Substitutions in a nanobody against a MoaD/ThiS family protein

Target, a MoaD/ThiS family protein from Lactobacillaceae: MVTVQLRGIAEGRLGVNHIAYDLRLGSKVKDMIKKVVSLDEDLKHNIFNTTLNEPRKLCRVLVNGELAQFNQTLKTTDSVALVGVVTCDG

Starting nanobody (VHH), 113 residues: DVQLVESGGGLVQPGGSLRLSCAASESDFAINNWAWYRQGPGEQRELVAVIFSKGTMGYADSVKGRFTISRDNAKNMVYLLMSNLRPEDTAVYYCNRYKAGPWGQGTQVTVSS

In silico complex, binder last:
Amino acid sequence: MVTVQLRGIAEGRLGVNHIAYDLRLGSKVKDMIKKVVSLDEDLKHNIFNTTLNEPRKLCRVLVNGELAQFNQTLKTTDSVALVGVVTCDG
Amino acid sequence: DVQLVESGGGLVQPGGSLRLSCAASESDFAINNWAWYRQGPGEQRELVAVIFSKGTMGYADSVKGRFTISRDNAKNMVYLLMSNLRPEDTAVYYCNRYKAGPWGQGTQVTVSS
């Protein structure tokens, strides 16, 4: 398990600030994003490009405080935040 | 529709623990997502924890690391284990399907020295 902090649109749609993610479901950042957005259909539409089966270019994830690549591998010791990309509009 | 009975609230000292229970009369309990909400005096009801049908759990910042949500699909029960309670956790606590209403009467939790 890794704890994923939610900010921006993910926080707003899901109503919670943290999600427990099981790395056995996929250890890459993009796998985590796919799982989190699957919890809400509007969130999925806003963050994930279902045609290309990948997160939208402007989706941002921080791992240990630094911007992560979507193919980056997560570990249980990592500090992970899904921050989204368009937070200025509310 | 669904009938919800919240229980387990009470008066507890700061730093204490309580376990809330929610009995839900619903044939589709296992496929639904369940949540705990709370409403403090003069405040709007806020979501504090969610457990999804496939087991993913989520928490608000205010309770992360202190509260644990769980479910028992065989008994149609949802639980909230609250640890290290603070006076700001004082509220009426409600369970329901995630992002659903209407609401039951809830269970009062009061954290006071």
């Amino acid at each position: 398990m890794v704890t994923v902090q939610l900010r921006g649109i993910a926080e707003g749609r899901l109503g919670v600030n943290h999600i427990a993610y099981d790395l056995r479901l996929g250890s890459k950042v993009k796998d985590m994003i796919k799982k989190v957005v699957s919890l809400d259909e509007d969130l999925k539409h806003n963050i994930f490009n279902t045609t290309l089966n990948e997160p939208r270019k402007l989706c941002r994830v921080l791992v240990n405080g630094e911007l992560a690549q979507f193919n980056q591998t997560l570990k249980t010791t990592d500090s992970v935040a899904l921050v989204g990309v368009v937070t200025c509009d509310g | 529709d669904v009938q919800l009975v919240e229980s387990g609230g009470g008066l507890v000292q700061p730093g204490g623990s309580l376990r809330l229970s929610c009995a839900a009369s619903e044939s589709d309990f296992a496929i639904n997502n369940w949540a705990w909400y709370r409403q403090g005096p003069g405040e709007q009801r806020e979501l504090v924890a969610v457990i999804f049908s496939k087991g993913t759990m989520g928490y608000a910042d205010s309770v992360k690391g202190r509260f644990t949500i769980s479910r028992d699909n065989a008994k149609n029960m949802v639980y909230l284990l609250m640890s290290n309670l603070r006076p700001e956790d004082t509220a009426v606590y409600y369970c329901n399907r995630y992002k659903a209403g209407p609401w039951g009467q809830g269970t009062q939790v009061t954290v006071s020295s």

The site centred on a target strand, Asn17 to Tyr21, with neighbouring loops and helices. Binder CDR2 lay along this strand, making backbone-to-backbone hydrogen bonds from Met57 to target Ala20 and from Tyr59 to target Asn17 and His18. Binder Leu47 and Val50 rested against target Val16, and binder Asp61 and Lys64 met target His18. In CDR3, Tyr98 and Lys99 hydrogen-bonded to the target backbone at Leu14 and Arg13, respectively.

All structures and binding effects were predicted by computation, not measured. Numbering is sequential along each chain and follows no antibody scheme. Each design was made from, and compared with, the best one so far, called the parent.

The first design carried Lys54Tyr, and its predicted binding was far weaker than the parent's. Lys54, in CDR2, had only grazed Lys35 on a target helix. The substitution traded a flexible, charged side chain for a bulky ring, but the variant could not be placed reliably on the target, so no contact explained the loss.

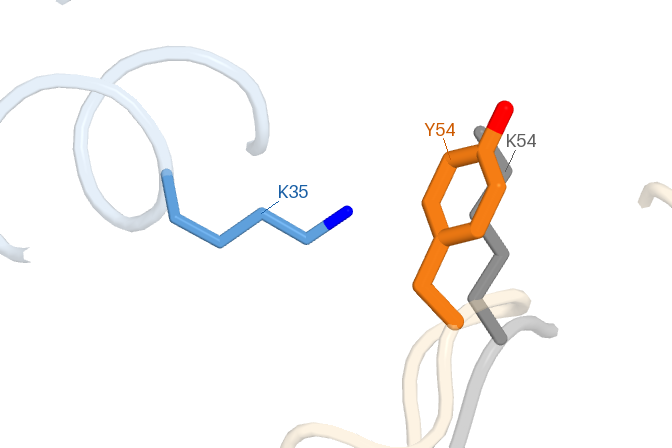
Lys54Tyr beside target Lys35, with the old side chain in gray, the new one in orange and the target in blue. Each close-up shows one of several predicted models, with close polar atoms joined by dashes; a bond that most other predictions lack is treated as absent in the text.

What Phe52Thr did to predicted binding was reduce it sharply. The Phe52 ring in CDR2 had leaned on target Leu39, and with threonine no dependable binding mode emerged. Shrinking this side chain with no other change may have left that hydrophobic helix residue poorly covered.

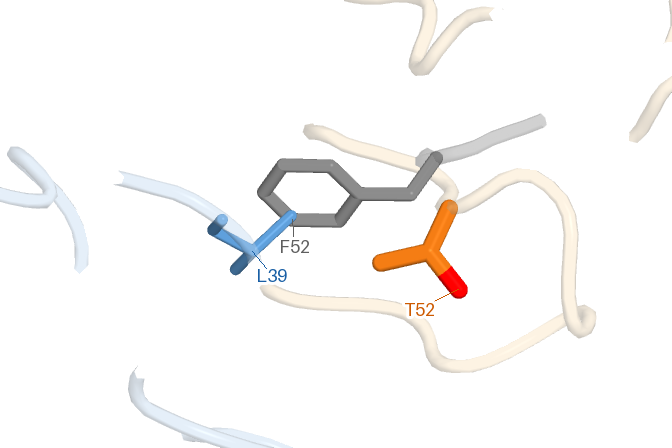
Phe52Thr with target Leu39.

The short version for Met57Tyr/Gly58Arg: much worse predicted binding. Met57 had paired through its backbone with target Ala20, while Gly58 lay in slight contact with target Val16, His18 and Ile19. The variant had no well-defined position on the target. Arginine may have crowded the paired strands, although its effect could not be separated from that of the tyrosine.

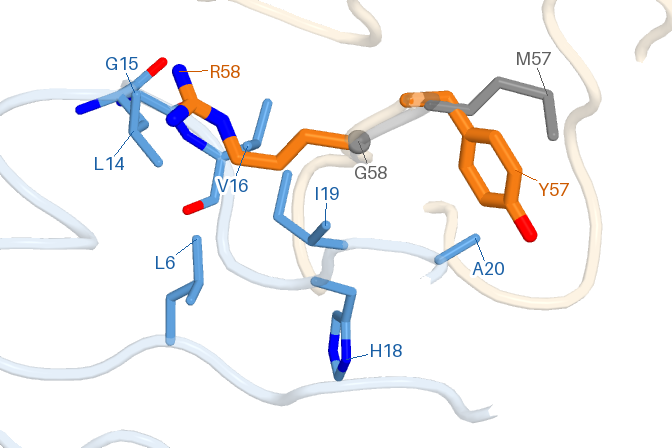
Met57Tyr/Gly58Arg laid onto the parent's pose, with target residues including Val16, His18, Ile19 and Ala20.

The Gly101Glu form of the binder was predicted to grip the target about as tightly as the parent. This CDR3 position made no lasting target contact as either glycine or glutamate, so the added charge apparently had no partner. The substitution was not kept.

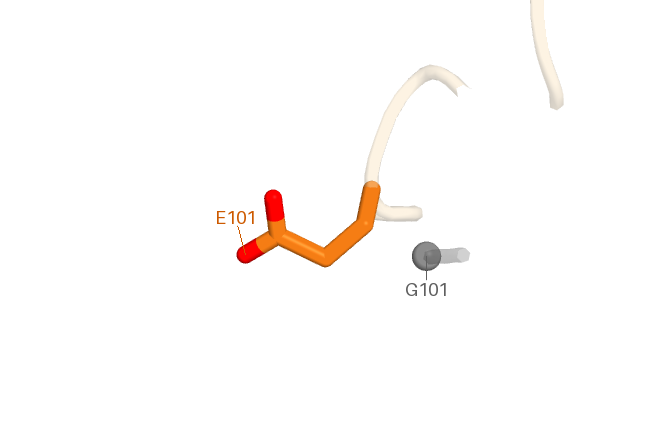
Gly101Glu, with no target residue near enough to be drawn.

The binder was next modified through Phe52Leu/Gly58Ile, and its computed affinity fell steeply. The pair removed the ring that touched target Leu39 and put a branched side chain where glycine had skimmed target Val16, His18 and Ile19. No reliable complex was obtained, and either change could have been responsible.

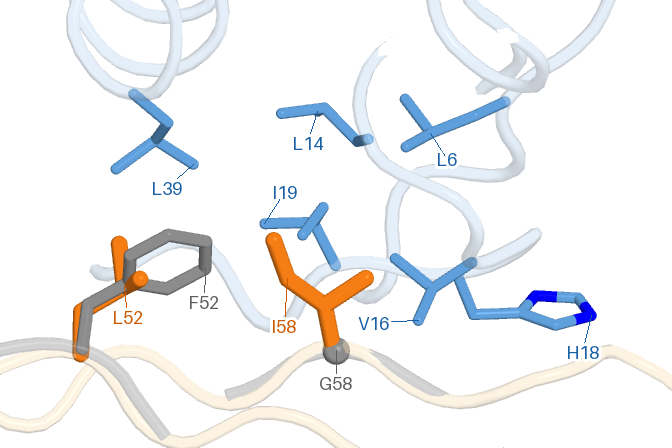
Phe52Leu/Gly58Ile laid onto the parent's pose, with target residues including Val16, His18, Ile19 and Leu39.

In the modelled complex, Thr56Asp was an affinity-neutral change. Thr56 in CDR2 had rested on target Ile19. Aspartate instead contacted target Lys35 and Leu39, forming a salt bridge with the lysine, and binder Asp61 gained a salt bridge to target Arg7. The new charge pairs may only have offset the lost Ile19 contact and the cost of taking a carboxylate out of water. The parent stayed.

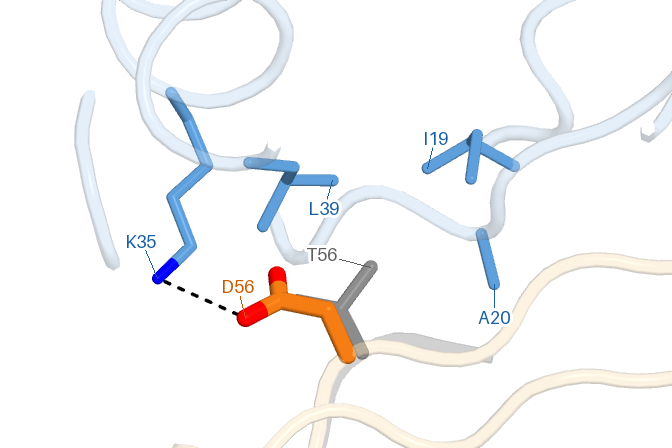
Thr56Asp among target Ile19, Ala20, Lys35 and Leu39.

Gly58Ala was assessed alone, and its predicted binding was far weaker than the parent's. Adding just a methyl group beside target Val16, His18 and Ile19 left the binder without a dependable placement. This suggested that the close approach of the strands, or a backbone shape available to glycine, mattered more than its faint contacts implied.

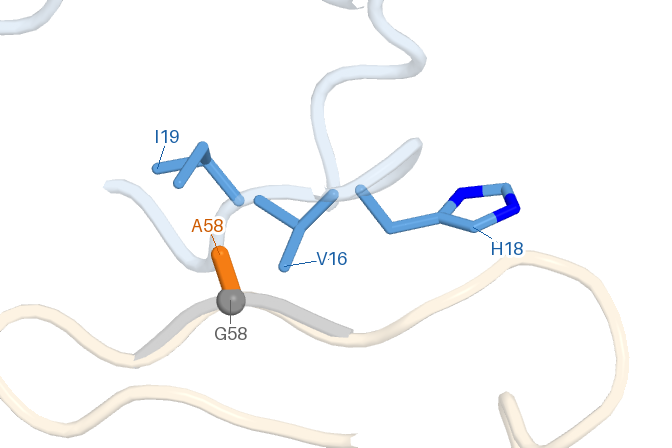
Gly58Ala laid onto the parent's pose, beside target Val16, His18 and Ile19.

What Phe52Leu/Lys54Glu did to computed binding was reduce it greatly. Phe52 had contacted target Leu39, and Lys54 had brushed target Lys35. Glutamate could in principle attract that lysine, but there was no trustworthy complex in which to see such a pair. The loss could not be assigned to either substitution.

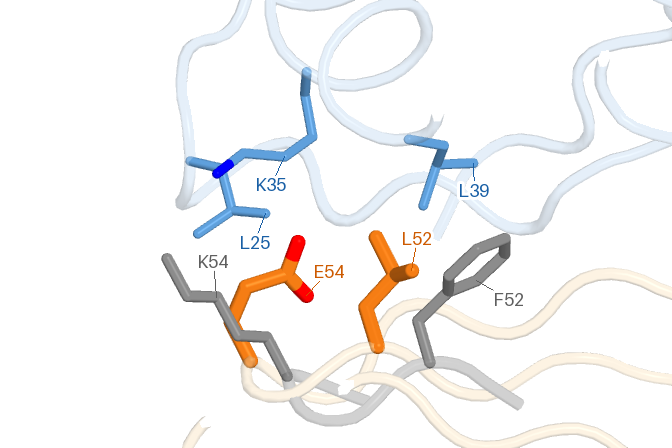
Phe52Leu/Lys54Glu with target Leu25, Lys35 and Leu39.

The short version for Lys54His: likely no change in predicted binding. Where lysine had hardly reached target Lys35, histidine lay against both Lys35 and Leu25, and binder Met57 added packing with target Ala20. A ring could evidently fit here, but the extra contact brought no clear benefit, and it was not carried forward.

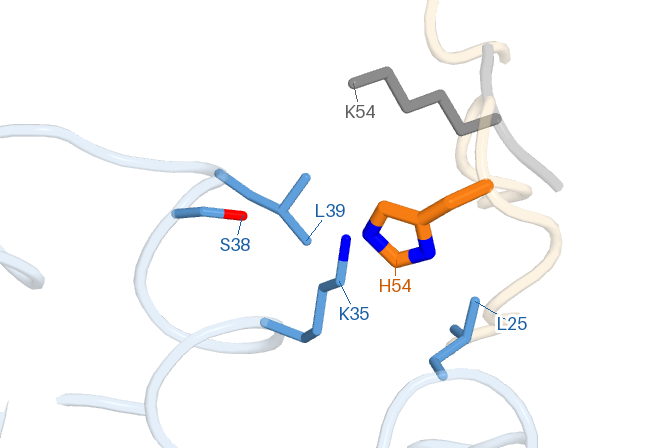
Lys54His near target Leu25, Lys35, Ser38 and Leu39.

The Val50Ile form was predicted to hold the target far less tightly. Val50 in CDR2 had sat against Val16 in a target loop, and the variant found no convincing binding position. Isoleucine is also hydrophobic and only one carbon larger, so a lack of room was a plausible cause.

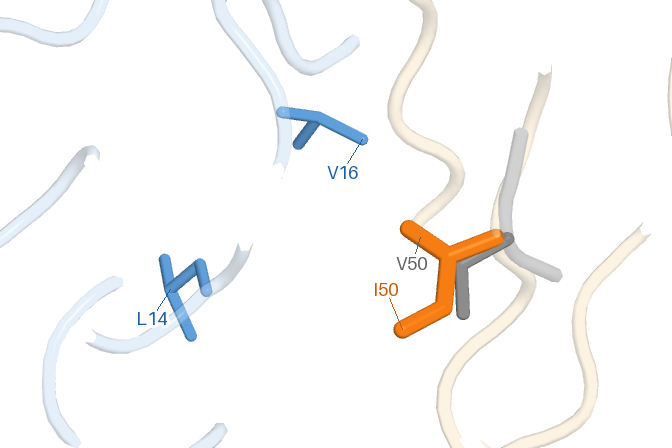
Val50Ile beside target Leu14 and Val16.

With the binder modified through Tyr59Met/Lys99His, predicted affinity fell. Tyr59 had paired with the backbone of target Asn17 and His18. Lys99 had bonded to the backbone of target Arg13 and formed a salt bridge with target Asp40, despite lying near the arginine's like charge. Shorter and mostly neutral, histidine would probably sustain that bridge poorly, but the complex was uncertain and neither change was isolated.

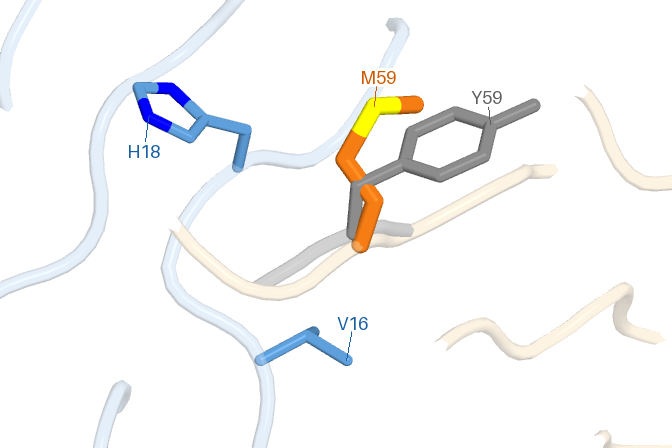
The Tyr59Met substitution with target Val16 and His18.

For the modelled complex, Tyr59Phe was an affinity-enhancing change. Phenylalanine kept the backbone hydrogen bonds to target Asn17 and His18, and binder Asp61 gained a salt bridge to target Arg7. That bridge had also appeared with Thr56Asp without a net benefit, so the contacts did not fully explain the gain. The ring may simply have suited this spot better without its hydroxyl. This design became the parent.

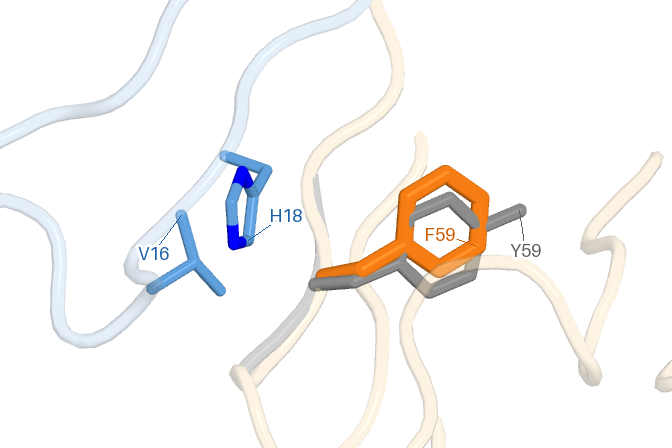
Tyr59Phe with target Val16 and His18.

Next assessed was Phe52Ser/Thr56Val, and its predicted binding was stronger than the parent's. Serine still touched target Leu39, while position 56 kept target Ile19 and exchanged a contact with Leu39 for one with Lys35. Binder Asn33 and Val50 now also reached Leu39, and binder Lys54 settled against Lys35, although the bridge from Asp61 to target Arg7 was lost.

Given the earlier result with Phe52Thr, a small residue at 52 seemed to depend on its surroundings. Here the binder may have repacked around the helix, with neighbours sharing the ring's former role. Neither substitution could be credited alone, and both joined Phe59 in the new parent.

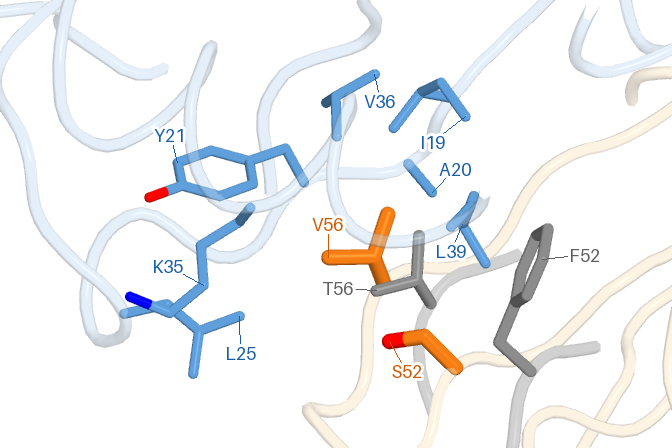
Phe52Ser/Thr56Val with target residues including Ile19, Tyr21, Lys35 and Leu39.

What Met57Gln did to predicted binding was essentially nothing. Glutamine lost methionine's packing against target Met1 and Ala20 but retained the backbone hydrogen bond with Ala20. This position therefore seemed to work mainly through its main chain. Methionine was kept.

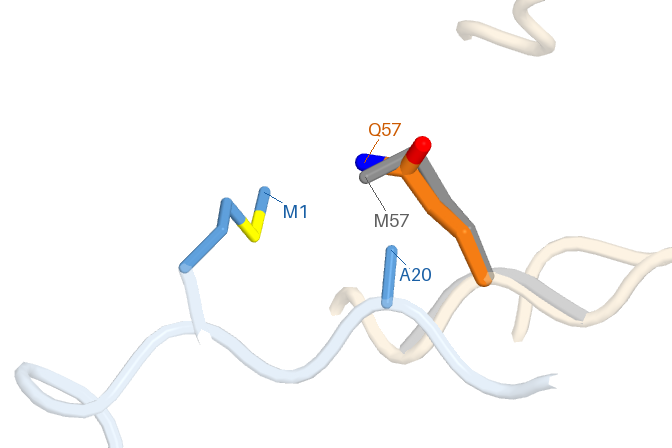
Met57Gln beside target Met1 and Ala20.

The short version for Asn33His/Gly58Ala: worse predicted binding. In CDR1, His33 preserved the contact with target Leu39 and added a hydrogen bond to the backbone of target Ser38. Ala58 pressed on target Val16, which glycine had only skimmed, while binder Val50 lost its own contact with Val16. The methyl may have displaced existing packing, consistent with Gly58Ala alone, though histidine's share was unknown.

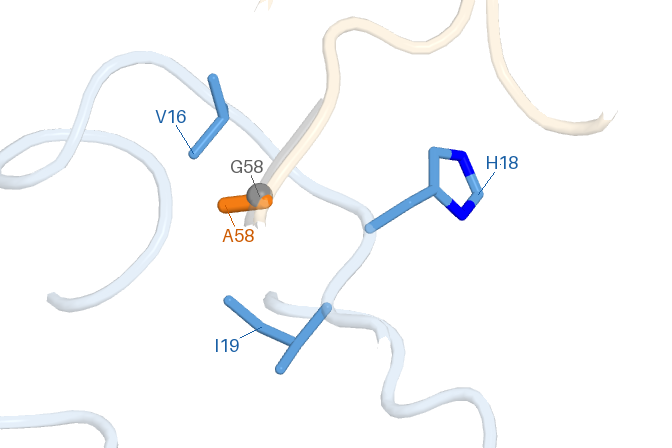
The Gly58Ala substitution with target Val16, His18 and Ile19.

The Lys54Tyr form of the current parent was predicted to grip the target more tightly. Lysine and tyrosine both lay against target Lys35, but tyrosine removed a like charge and offered a flat surface for the lysine's aliphatic stem. The same substitution had been very damaging in the starting design. Perhaps the intervening changes, after which position 54 sat against Lys35, had positioned the ring usefully. This design became the parent.

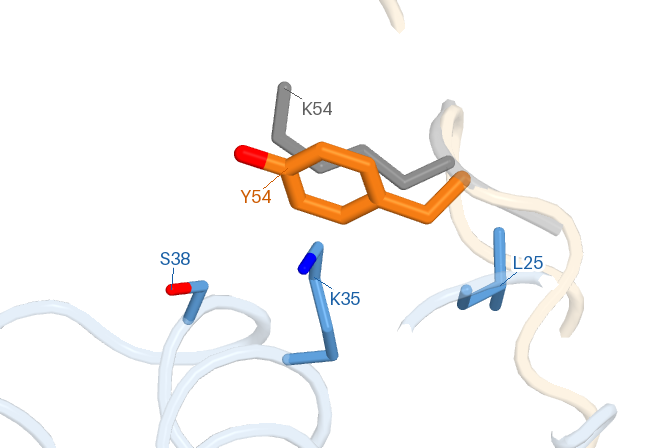
Lys54Tyr near target Leu25, Lys35 and Ser38.

When the binder was modified through Gly58Leu/Lys99Tyr, its computed affinity dropped sharply. Leucine added bulk beside target Val16, His18 and Ile19, and tyrosine removed the charge that had paired with target Asp40. Both were plausible liabilities, but the variant could not be positioned with confidence and their effects remained entangled.

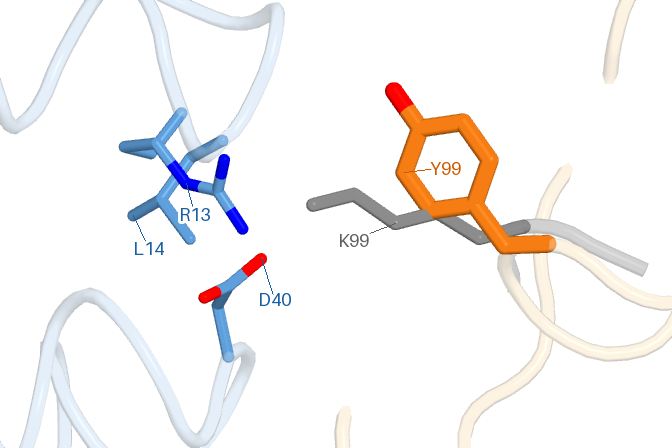
The Lys99Tyr substitution laid onto the parent's pose, with target Arg13, Leu14 and Asp40.

In the modelled complex, Asn33Trp was a strongly affinity-reducing change. Asparagine had touched target Leu39, and tryptophan covered both Ser38 and Leu39. Elsewhere, binder Asp61 gained packing with target Asn17, while binder Tyr98 lost its packing against target Leu14. The large indole may have shifted the binder at the expense of CDR3. The parent was retained.

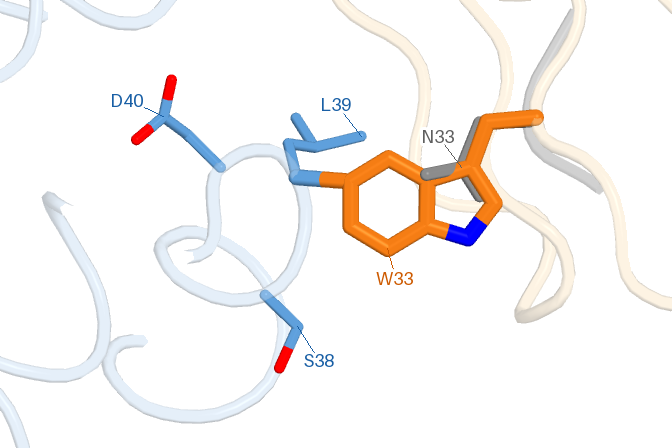
Asn33Trp beside target Ser38, Leu39 and Asp40.

The best design overall carried Phe52Ser/Lys54Tyr/Thr56Val/Tyr59Phe. Its predicted binding was far better than that of the starting nanobody, and its interface was modelled with moderate confidence.

Final sequence: DVQLVESGGGLVQPGGSLRLSCAASESDFAINNWAWYRQGPGEQRELVAVISSYGVMGFADSVKGRFTISRDNAKNMVYLLMSNLRPEDTAVYYCNRYKAGPWGQGTQVTVSS

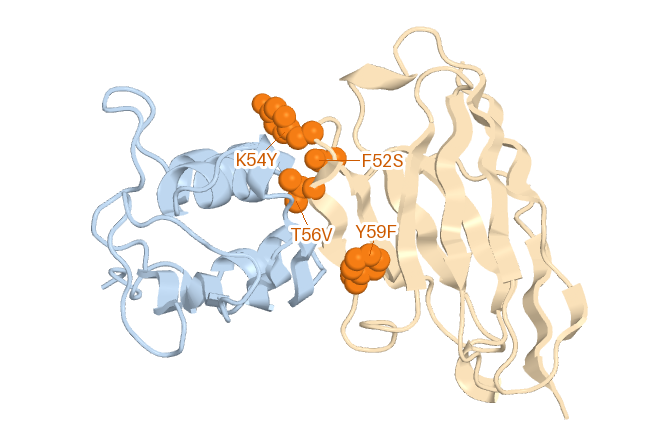
The whole final complex, with the target in pale blue, the binder in pale orange and the side chains that differ from the start as orange spheres.

For this target, the predictions favored a binder whose CDR2 backbone paired with the exposed strand, through position 57 at target Ala20 and position 59 at target Asn17 and His18. Methionine and glutamine served about equally at 57, and phenylalanine was preferred to tyrosine at 59. Glycine was favored between them, since every design that replaced it fared worse, including alanine alone.

Toward the helix, the favored arrangement was small Ser52 at target Leu39, nonpolar Val56 against target Ile19, Tyr21 and Lys35, and aromatic Tyr54 on Lys35. These are best treated as a set, because serine and valine were only tested together and tyrosine helped only in the later parent. Binder Asn33, Val50 and Tyr98 completed the packing around Leu39.

The favored design also kept Leu47 and Val50 on target Val16, Asp61 and Lys64 at target His18, Tyr98 on target Leu14, and positively charged Lys99 between the target's Arg13 backbone and Asp40. Lys99 was only ever replaced alongside another residue, and Leu47, Asp61, Lys64 and Tyr98 were never varied, so their importance was inferred largely from contacts. The predictions argued against a side chain at 58, isoleucine at 50, tryptophan at 33 and threonine alone at 52, and they gave little reason to value an added contact or salt bridge when it came at the cost of existing packing.